# Design review: a minibinder for a coffee germin-like protein

The target is a germin-like protein from Coffea arabica: MNLNDYPCKNPSDATSDDFCYKGFMNDNKVFNIYGLSISQATANNFPGLNSLGISMIQAELLKGGVVRPHTHPRASELVVCTKGRILVGFVTTDSVFLYKILKPKMVFVIPQAMLHMVINVGKGNALLYAKLQQSKSRSLFNSTPSVPDAA

The starting design is a 69-residue minibinder: SSDDKFTEEDIEFFVEVFRPFLITVLKRKGTYTKKKVDRIVKKFRKQLEDYNEHLDKGGDDIDKVIDLN

A model of the two together, with the target as the first chain:
């Protein structure tokens, strides 16, 4: 399905900058009361993502920081740990909690809509990136992902 | 290495983060009891303790499954 070209302009006007996101080079992070700082690359601030059904999150967690339980009702999620150690897990529809402690370079998959959470189990800050991809279920028209509560 | 091991204080903290998550899941499913929470938390605690043993044996893997029923 062809919605819009790239960043809402003619393809002949596109530049490489439309497809490069620099927002994760953030040096002044703000952490919430759970020790979490989130930066998001979505179609709203990264034009090259328009109509692609994907987004990306950078999350940093202070020691003992947590990403509270949440879901992405219309998306699946790939989480990669790049610094520290994080416990990441989700609950299946059969009420089974599946989890893993990720070290850098380890990747964990959270299927669409599963309730999940993250704990920084390391001795210092943890850093993770996550790609969210809208589900292609039942050929329904997909909307832009809602604001992620967390990675 | 010893830097990667969870202390008893670490494990208590992780358990206390997990407990409200577990309570929420069980209440959503209509199966919450204090006894069930205590049983499942005990299993989670044991898995974190076993993670330390895996580190001593050169392994990083731990039991990664908890049945919440």
């Amino acid at each position: 399905m062809n919605l819009n070209d790239y960043p809402c302009k003619n393809p002949s006007d596109a530049t490489s900058d439309d497809f490069c996101y620099k927002g994760f080079m953030n040096d002044n992070k703000v952490f919430n009361i759970y020790g979490l700082s989130i930066s998001q690359a979505t179609a709203n601030n990264f034009p090259g993502l328009n109509s692609l059904g994907i987004s990306m999150i950078q999350a940093e967690l202070l020691k003992g920081g947590v990403v509270r339980p949440h879901t992405h009702p219309r998306a699946s999620e790939l989480v990669v740990c790049t610094k520290g150690r994080i416990l990441v897990g989700f609950v299946t529809t059969d009420s089974v909690f599946l989890y893993k402690i990720l070290k850098p370079k380890m990747v964990f998959v959270i299927p669409q809509a599963m309730l999940h959470m993250v704990i920084n189990v390391g001795k210092g800050n943890a850093l993770l990136y996550a790609k969210l991809q809208q589900s292609k279920s039942r050929s329904l028209f997909n909307s832009t992902p809602s604001v992620p509560d967390a990675a | 290495s010893s830097d990667d091991k969870f202390t008893e204080e670490d494990i208590e903290f992780f358990v206390e983060v997990f407990r409200p998550f577990l309570i929420t899941v069980l209440k959503r499913k209509g199966t919450y009891t204090k006894k069930k929470v205590d049983r499942i938390v005990k299993k989670f605690r044991k898995q974190l303790e076993d993670y330390n043993e895996h580190l001593d044996k050169g392994g990083d893997d731990i039991d990664k499954v908890i049945d919440l029923n």

All structures here are predicted, and changes in binding come from a computational model's assessment of those interfaces rather than from measurement.

The binder lays two helices against a largely hydrophobic sheet. Its first helix presents F14, V17, F18 and F21 to a surface that includes target F97, M117, I119 and V121, while its second reaches target L87, Y99 and I101. Binder K64, I66 and L68 pair backbone to backbone with target Y99, F97 and S95, extending the sheet.

Each design modifies the incumbent, the leading design at that point. Target residues are labelled as such; all others are the binder's.

## The edge strand and its flanks

Design 1 combines F6→Y, K64→L and L68→K. Loop residue F6 rests on target I101 and V121, while K64 and L68 bracket the strand pairing. What these swaps produce is much weaker predicted binding. Y6 hydrogen-bonds to target R85 and V121, but the pose shifts and neither L64 nor K68 keeps steady contact, suggesting that the strand peels at both ends.

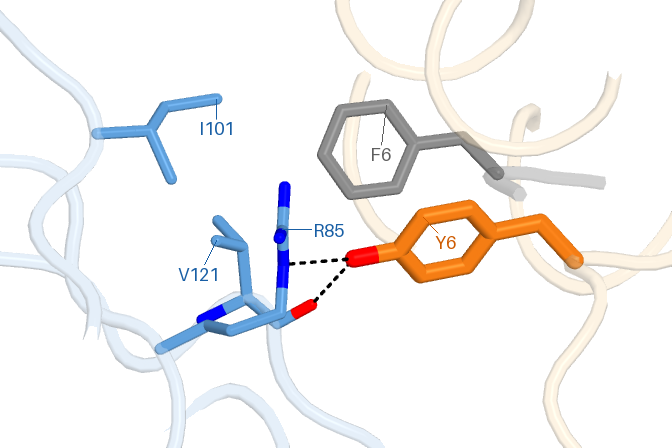
F6→Y beside target R85, I101 and V121, with the old side chain gray, the new one orange and target residues blue. The close-ups each come from a single predicted structure, whose polar contacts are dashed; the text goes by what most predictions agree on, which may be fewer bonds.

Design 2 makes F18→K, Q47→Y and L68→V. F18 contacts target F97, Q47 hydrogen-bonds to target Y99, and L68 covers target V91, S95 and F97. In a word, the prediction is worse, and by a lot. Y47 reaches target I101, but K18 and V68 only graze the surface. A charge and a shorter branch probably cover this greasy patch poorly.

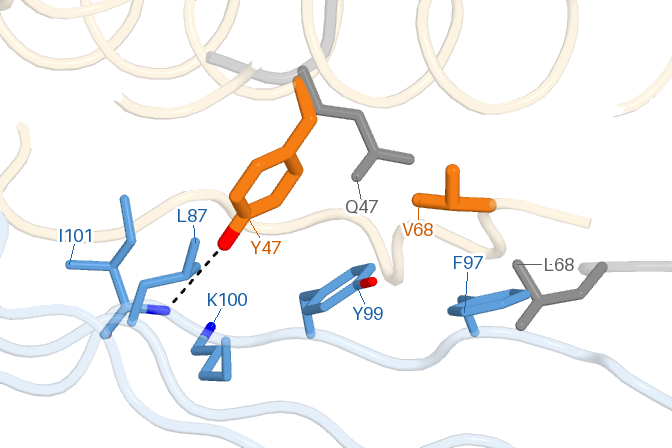
L68→V and Q47→Y near target F97, Y99 and I101, with the old binder laid onto the new pose.

Design 3 carries F14→L, I66→L and D67→E. F14 lies on target I119 and V121, I66 on target F97 and Y99, and D67 brushes target S95. This variant is predicted to bind far more weakly than the incumbent. Both leucines keep their predecessors' partners and E67 stays marginal, so the contacts leave the size of the drop unexplained.

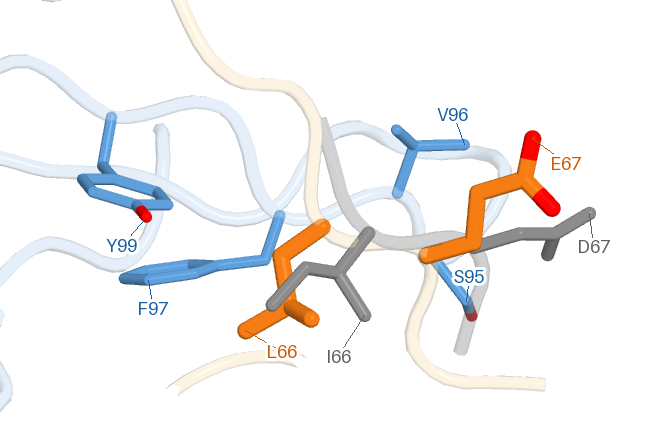
I66→L and D67→E alongside target S95, V96, F97 and Y99.

Design 4 introduces F6→M, T7→E and Y51→W. F6 covers target I101 and V121, T7 has no steady partner, and Y51 hydrogen-bonds to target R85. The predicted result is much weaker binding. E7 forms a salt bridge with target K123, but D10 loses its own. M6 makes scant contact and W51 lacks the bond to target R85, both plausible costs.

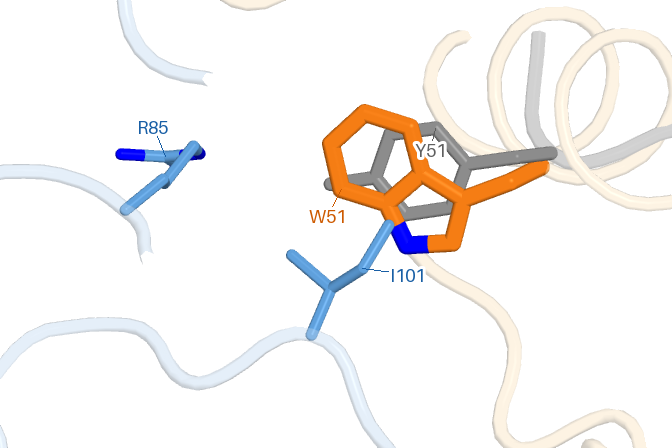
Y51→W beside target R85 and I101.

## The helical face and surrounding loops

Design 5 tests F14→W, F18→I and F44→W, whose original rings contact target I119 and V121, target F97, and target L87 and Y99, respectively. The computed verdict is far worse. All those contacts survive, while I18 adds target M117 and W44 adds target I119. Shape may matter more here than the number of neighbors.

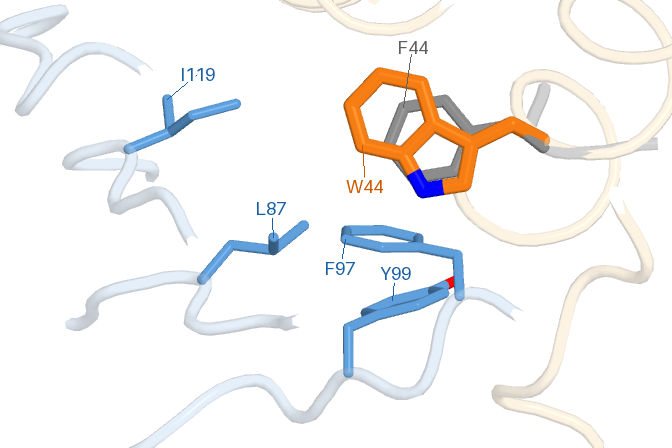
F44→W among target L87, F97, Y99 and I119.

Design 6 brings R28→A, I62→F and L68→Y. R28 skims target L115, I62 has no stable contact, and L68 sits against target V91, S95 and F97. Binding is expected to fall well below the incumbent's. The model cannot place this binder reliably, so there are no trustworthy contacts to interpret.

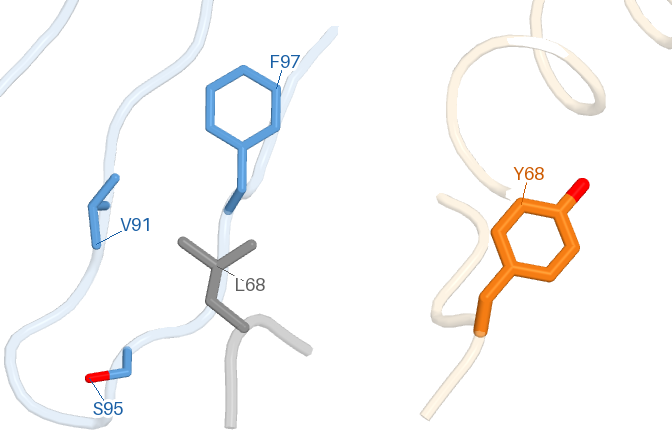
L68→Y near target V91, S95 and F97, with the variant laid onto the earlier design's pose.

Design 7 makes D3→Y, F18→Y and D61→F. The loop aspartates lie lightly against target K123 and K100, respectively, and F18 meets target F97. These swaps yield much weaker modelled binding. Y3 finds no steady partner, Y18 stays on target F97, and F61 reaches target Y99. Removing acids near lysines could hurt, as could putting a hydroxyl in a nonpolar site.

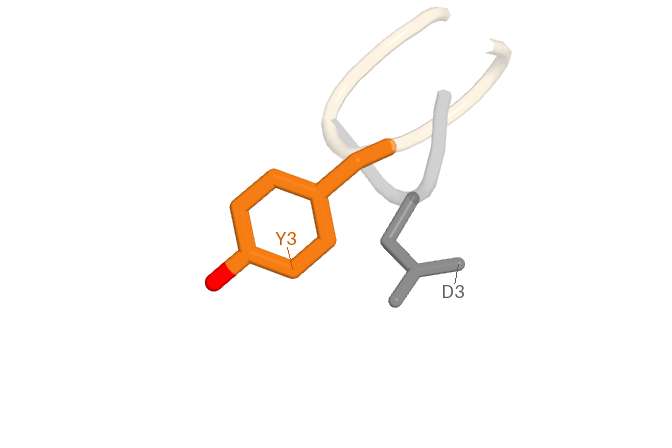
D3→Y, with no target residue close enough to be drawn.

Design 8 combines F6→M, F44→L and D60→A. F6 contacts target I101 and V121, F44 spans target L87 and Y99, and D60 has no regular partner. Summed up, the prediction is much worse. M6 keeps both partners this time and A60 brushes target K100, but L44 loses target L87, and Y51 no longer bonds to target R85. The smaller side chain at 44 may let the helices settle differently.

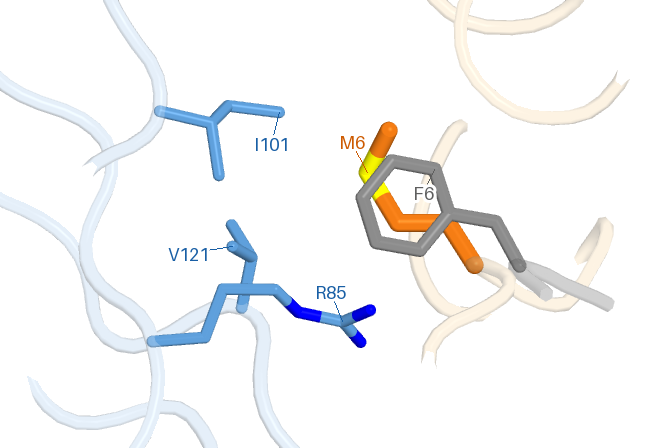
F6→M beside target R85, I101 and V121.

Design 9 carries F44→Y, D60→I and V65→A. F44 lies over target L87 and Y99, D60 is unengaged, and strand residue V65 meets target L98. The variant is predicted to show weaker binding than the incumbent. Y44 retains both partners, I60 finds none, and A65 only skims the target strand. The contacts point to no clear cause.

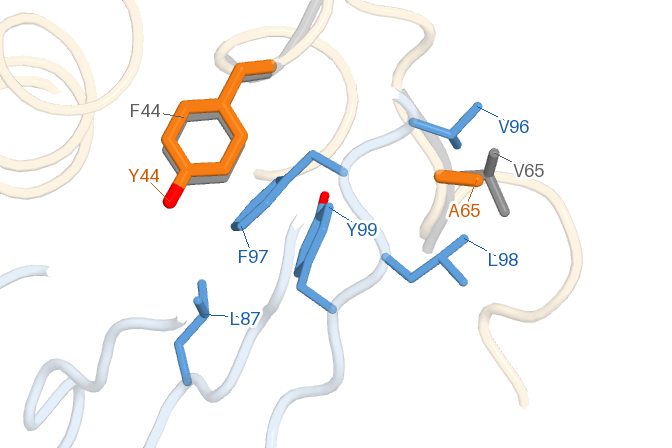
F44→Y and V65→A near target L87, L98 and Y99.

Design 10 introduces D4→W, F14→S and R28→M. The D4 backbone bonds to target R85, F14 covers target I119 and V121, and R28 grazes target L115. What emerges is much weaker predicted binding. W4 adds contact with target R85, K103 and P104, and M28 settles on target L115, but S14 hardly reaches target V121. Gains at the rim apparently cannot repay the loss of a central ring.

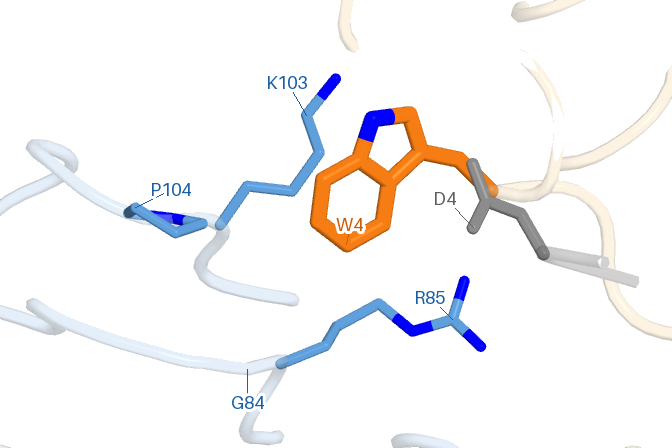
D4→W beside target G84, R85, K103 and P104.

Design 11 tests D10→Y, F21→T and I66→M. D10 forms a salt bridge with target K123, F21 nestles among target P69, V91, F97, L115 and M117, and I66 pairs with target F97. The short answer from the model is far worse. No dependable pose emerges. Emptying the F21 pocket is a likely cause, though the swaps cannot be separated.

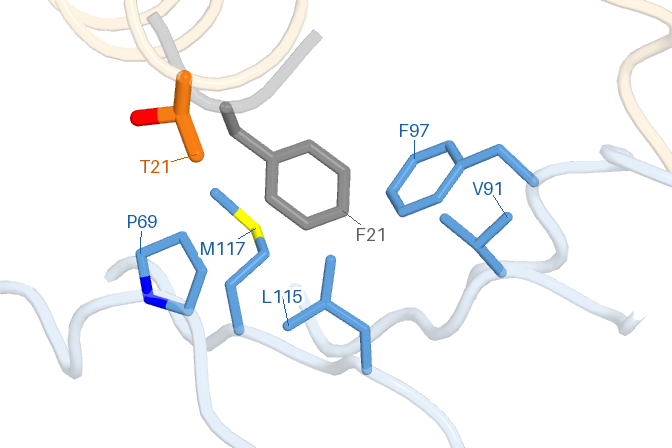
F21→T among target P69, V91, F97, L115 and M117, with the variant laid onto the earlier design's pose.

Design 12 makes F13→Y, F14→Y and P20→E in the first helix. F13 rests on target G64, F14 on target I119 and V121, and P20 has no steady partner. This variant is predicted to show stronger binding, and it becomes the incumbent. Both tyrosines keep the ring contacts and add backbone hydrogen bonds, Y13 to target G64 and Y14 to target V121. Leucine, tryptophan and serine at 14 did not offer that combination. E20 stays off the target, but removing proline may steady the helix. D10 loses its salt bridge, which therefore looks dispensable.

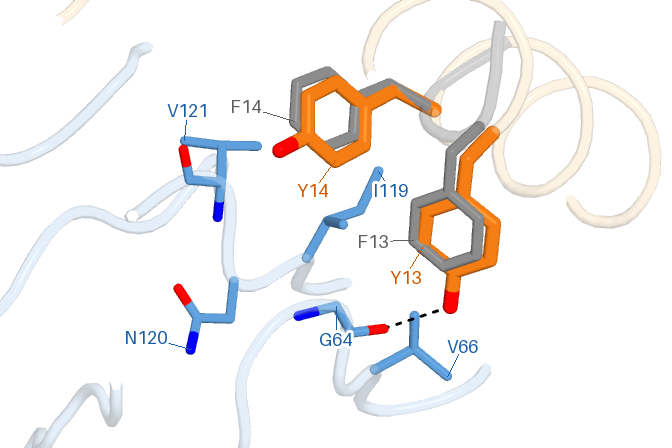
F14→Y and F13→Y beside target G64, V66, I119 and V121.

## The termini, the pocket and the strand

Design 13 adds F6→Q, V65→M and N69→Y to the new incumbent. F6 now contacts target R85, I101 and V121, V65 meets target L98, and N69 brushes target D94 and S95. These swaps give weaker predicted binding. M65 adds target V96, while Q6 and Y69 bond to the backbones of target V121 and D94. As with Y6, a hydrogen bond seems a poor substitute for phenylalanine's nonpolar cover.

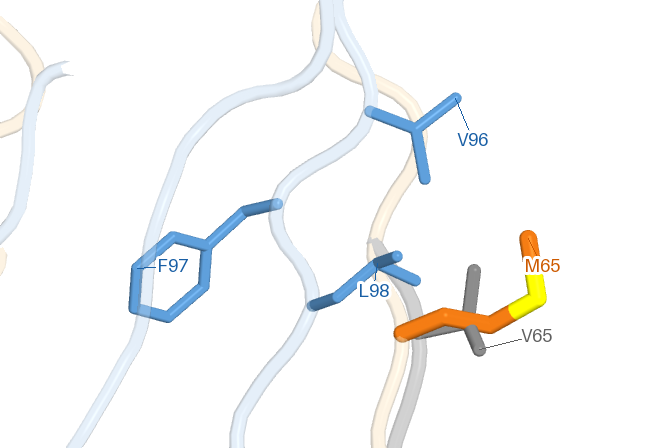
V65→M beside target V96, F97 and L98.

Design 14 combines D3→E, F21→R and Y51→R. The D3 backbone bonds to target K123, F21 fills its hydrophobic pocket, and Y51 engages target R85 and I101. In brief, the forecast is much worse. The pose shifts, and R21 leaves most of the pocket's residues, pairing with target D149 but approaching the like charge of target R68. R51 makes little contact. An E3 salt bridge to target K123 evidently cannot compensate.

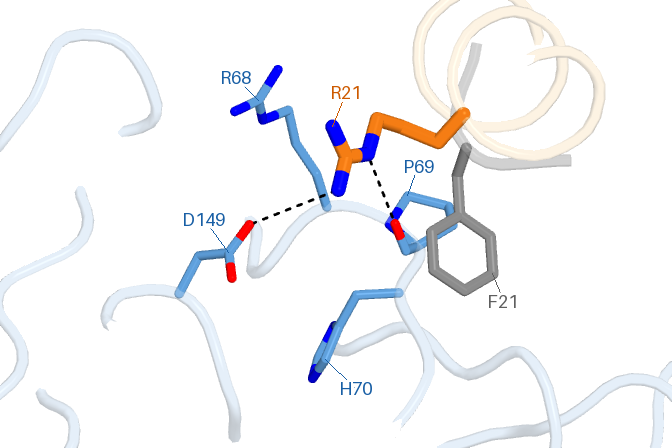
F21→R near target R68, P69, H70 and D149, with the old binder laid onto the new pose.

Design 15 carries D4→Y, K5→D and L68→H. D4 engages target R85, K5 skims target K123, and L68 lies on target V91, S95 and F97. Binding is expected to be far weaker than the incumbent's. Y4 keeps target R85 and the D5 backbone bonds to target K123, but H68 retains only target S95. K64 and I66 lose their backbone pairing, suggesting that leucine holds the strand down.

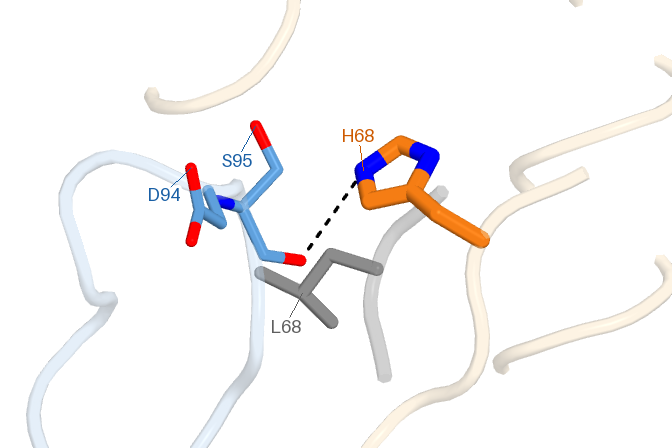
L68→H beside target D94 and S95, with the old binder laid onto the new pose.

Design 16 makes I62→M, K64→F and V65→S. I62 has no steady partner, K64 pairs with and leans on target Y99, and V65 meets target L98. What this produces is tighter predicted binding, and the design becomes the incumbent. F64 keeps the pairing and also reaches target I101. The M62 backbone and the D61 side chain both engage target K100, while S65 makes only light contact. Firmer anchoring of this end of the strand probably helps, though no single swap can be credited.

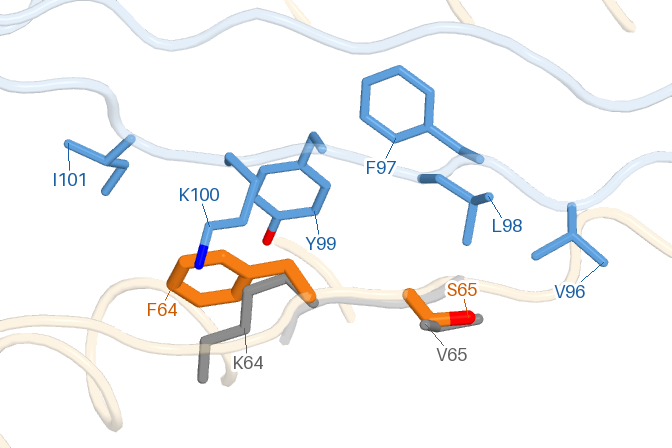
K64→F and V65→S along target V96, F97, L98, Y99, K100 and I101.

## What the target wants

Design 16 is the best overall, carrying F13→Y, F14→Y, P20→E, I62→M, K64→F and V65→S. It has a confidently modelled interface and is predicted to bind far better than the starting design.

Its sequence is: SSDDKFTEEDIEYYVEVFREFLITVLKRKGTYTKKKVDRIVKKFRKQLEDYNEHLDKGGDDMDFSIDLN

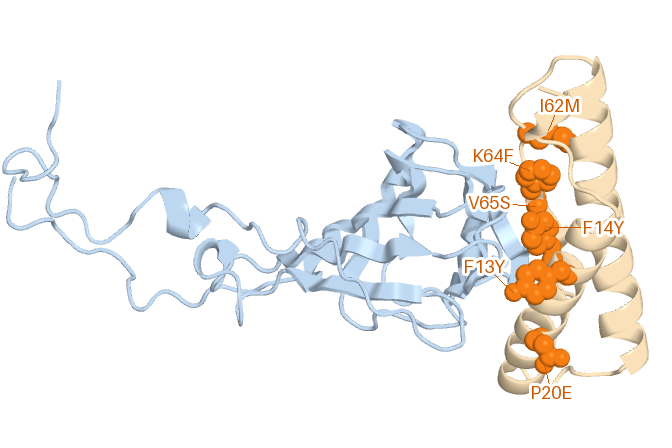
The whole final complex, with the target pale blue, the binder pale orange and side chains that differ from the start as orange spheres.

Because every design changes several residues, these preferences are inferences. The predictions favor a hydrophobic center, with binder F21 in the pocket around target V91 and M117, F18 on target F97, F44 over target L87 and Y99, and F6 on target I101 and V121. At its border they favor tyrosines at binder 13, 14 and 51, whose rings cover the surface while their hydroxyls can reach polar partners.

They also favor an intact strand pairing, with binder F64 at one end, I66 in the middle and L68 at the other, and an acidic D61 near target K100. Binder position 65 can be small and polar in this setting. The changes to avoid are charged or small residues in place of the central rings, extra bulk for its own sake, and rim contacts bought at the expense of the core or the strand.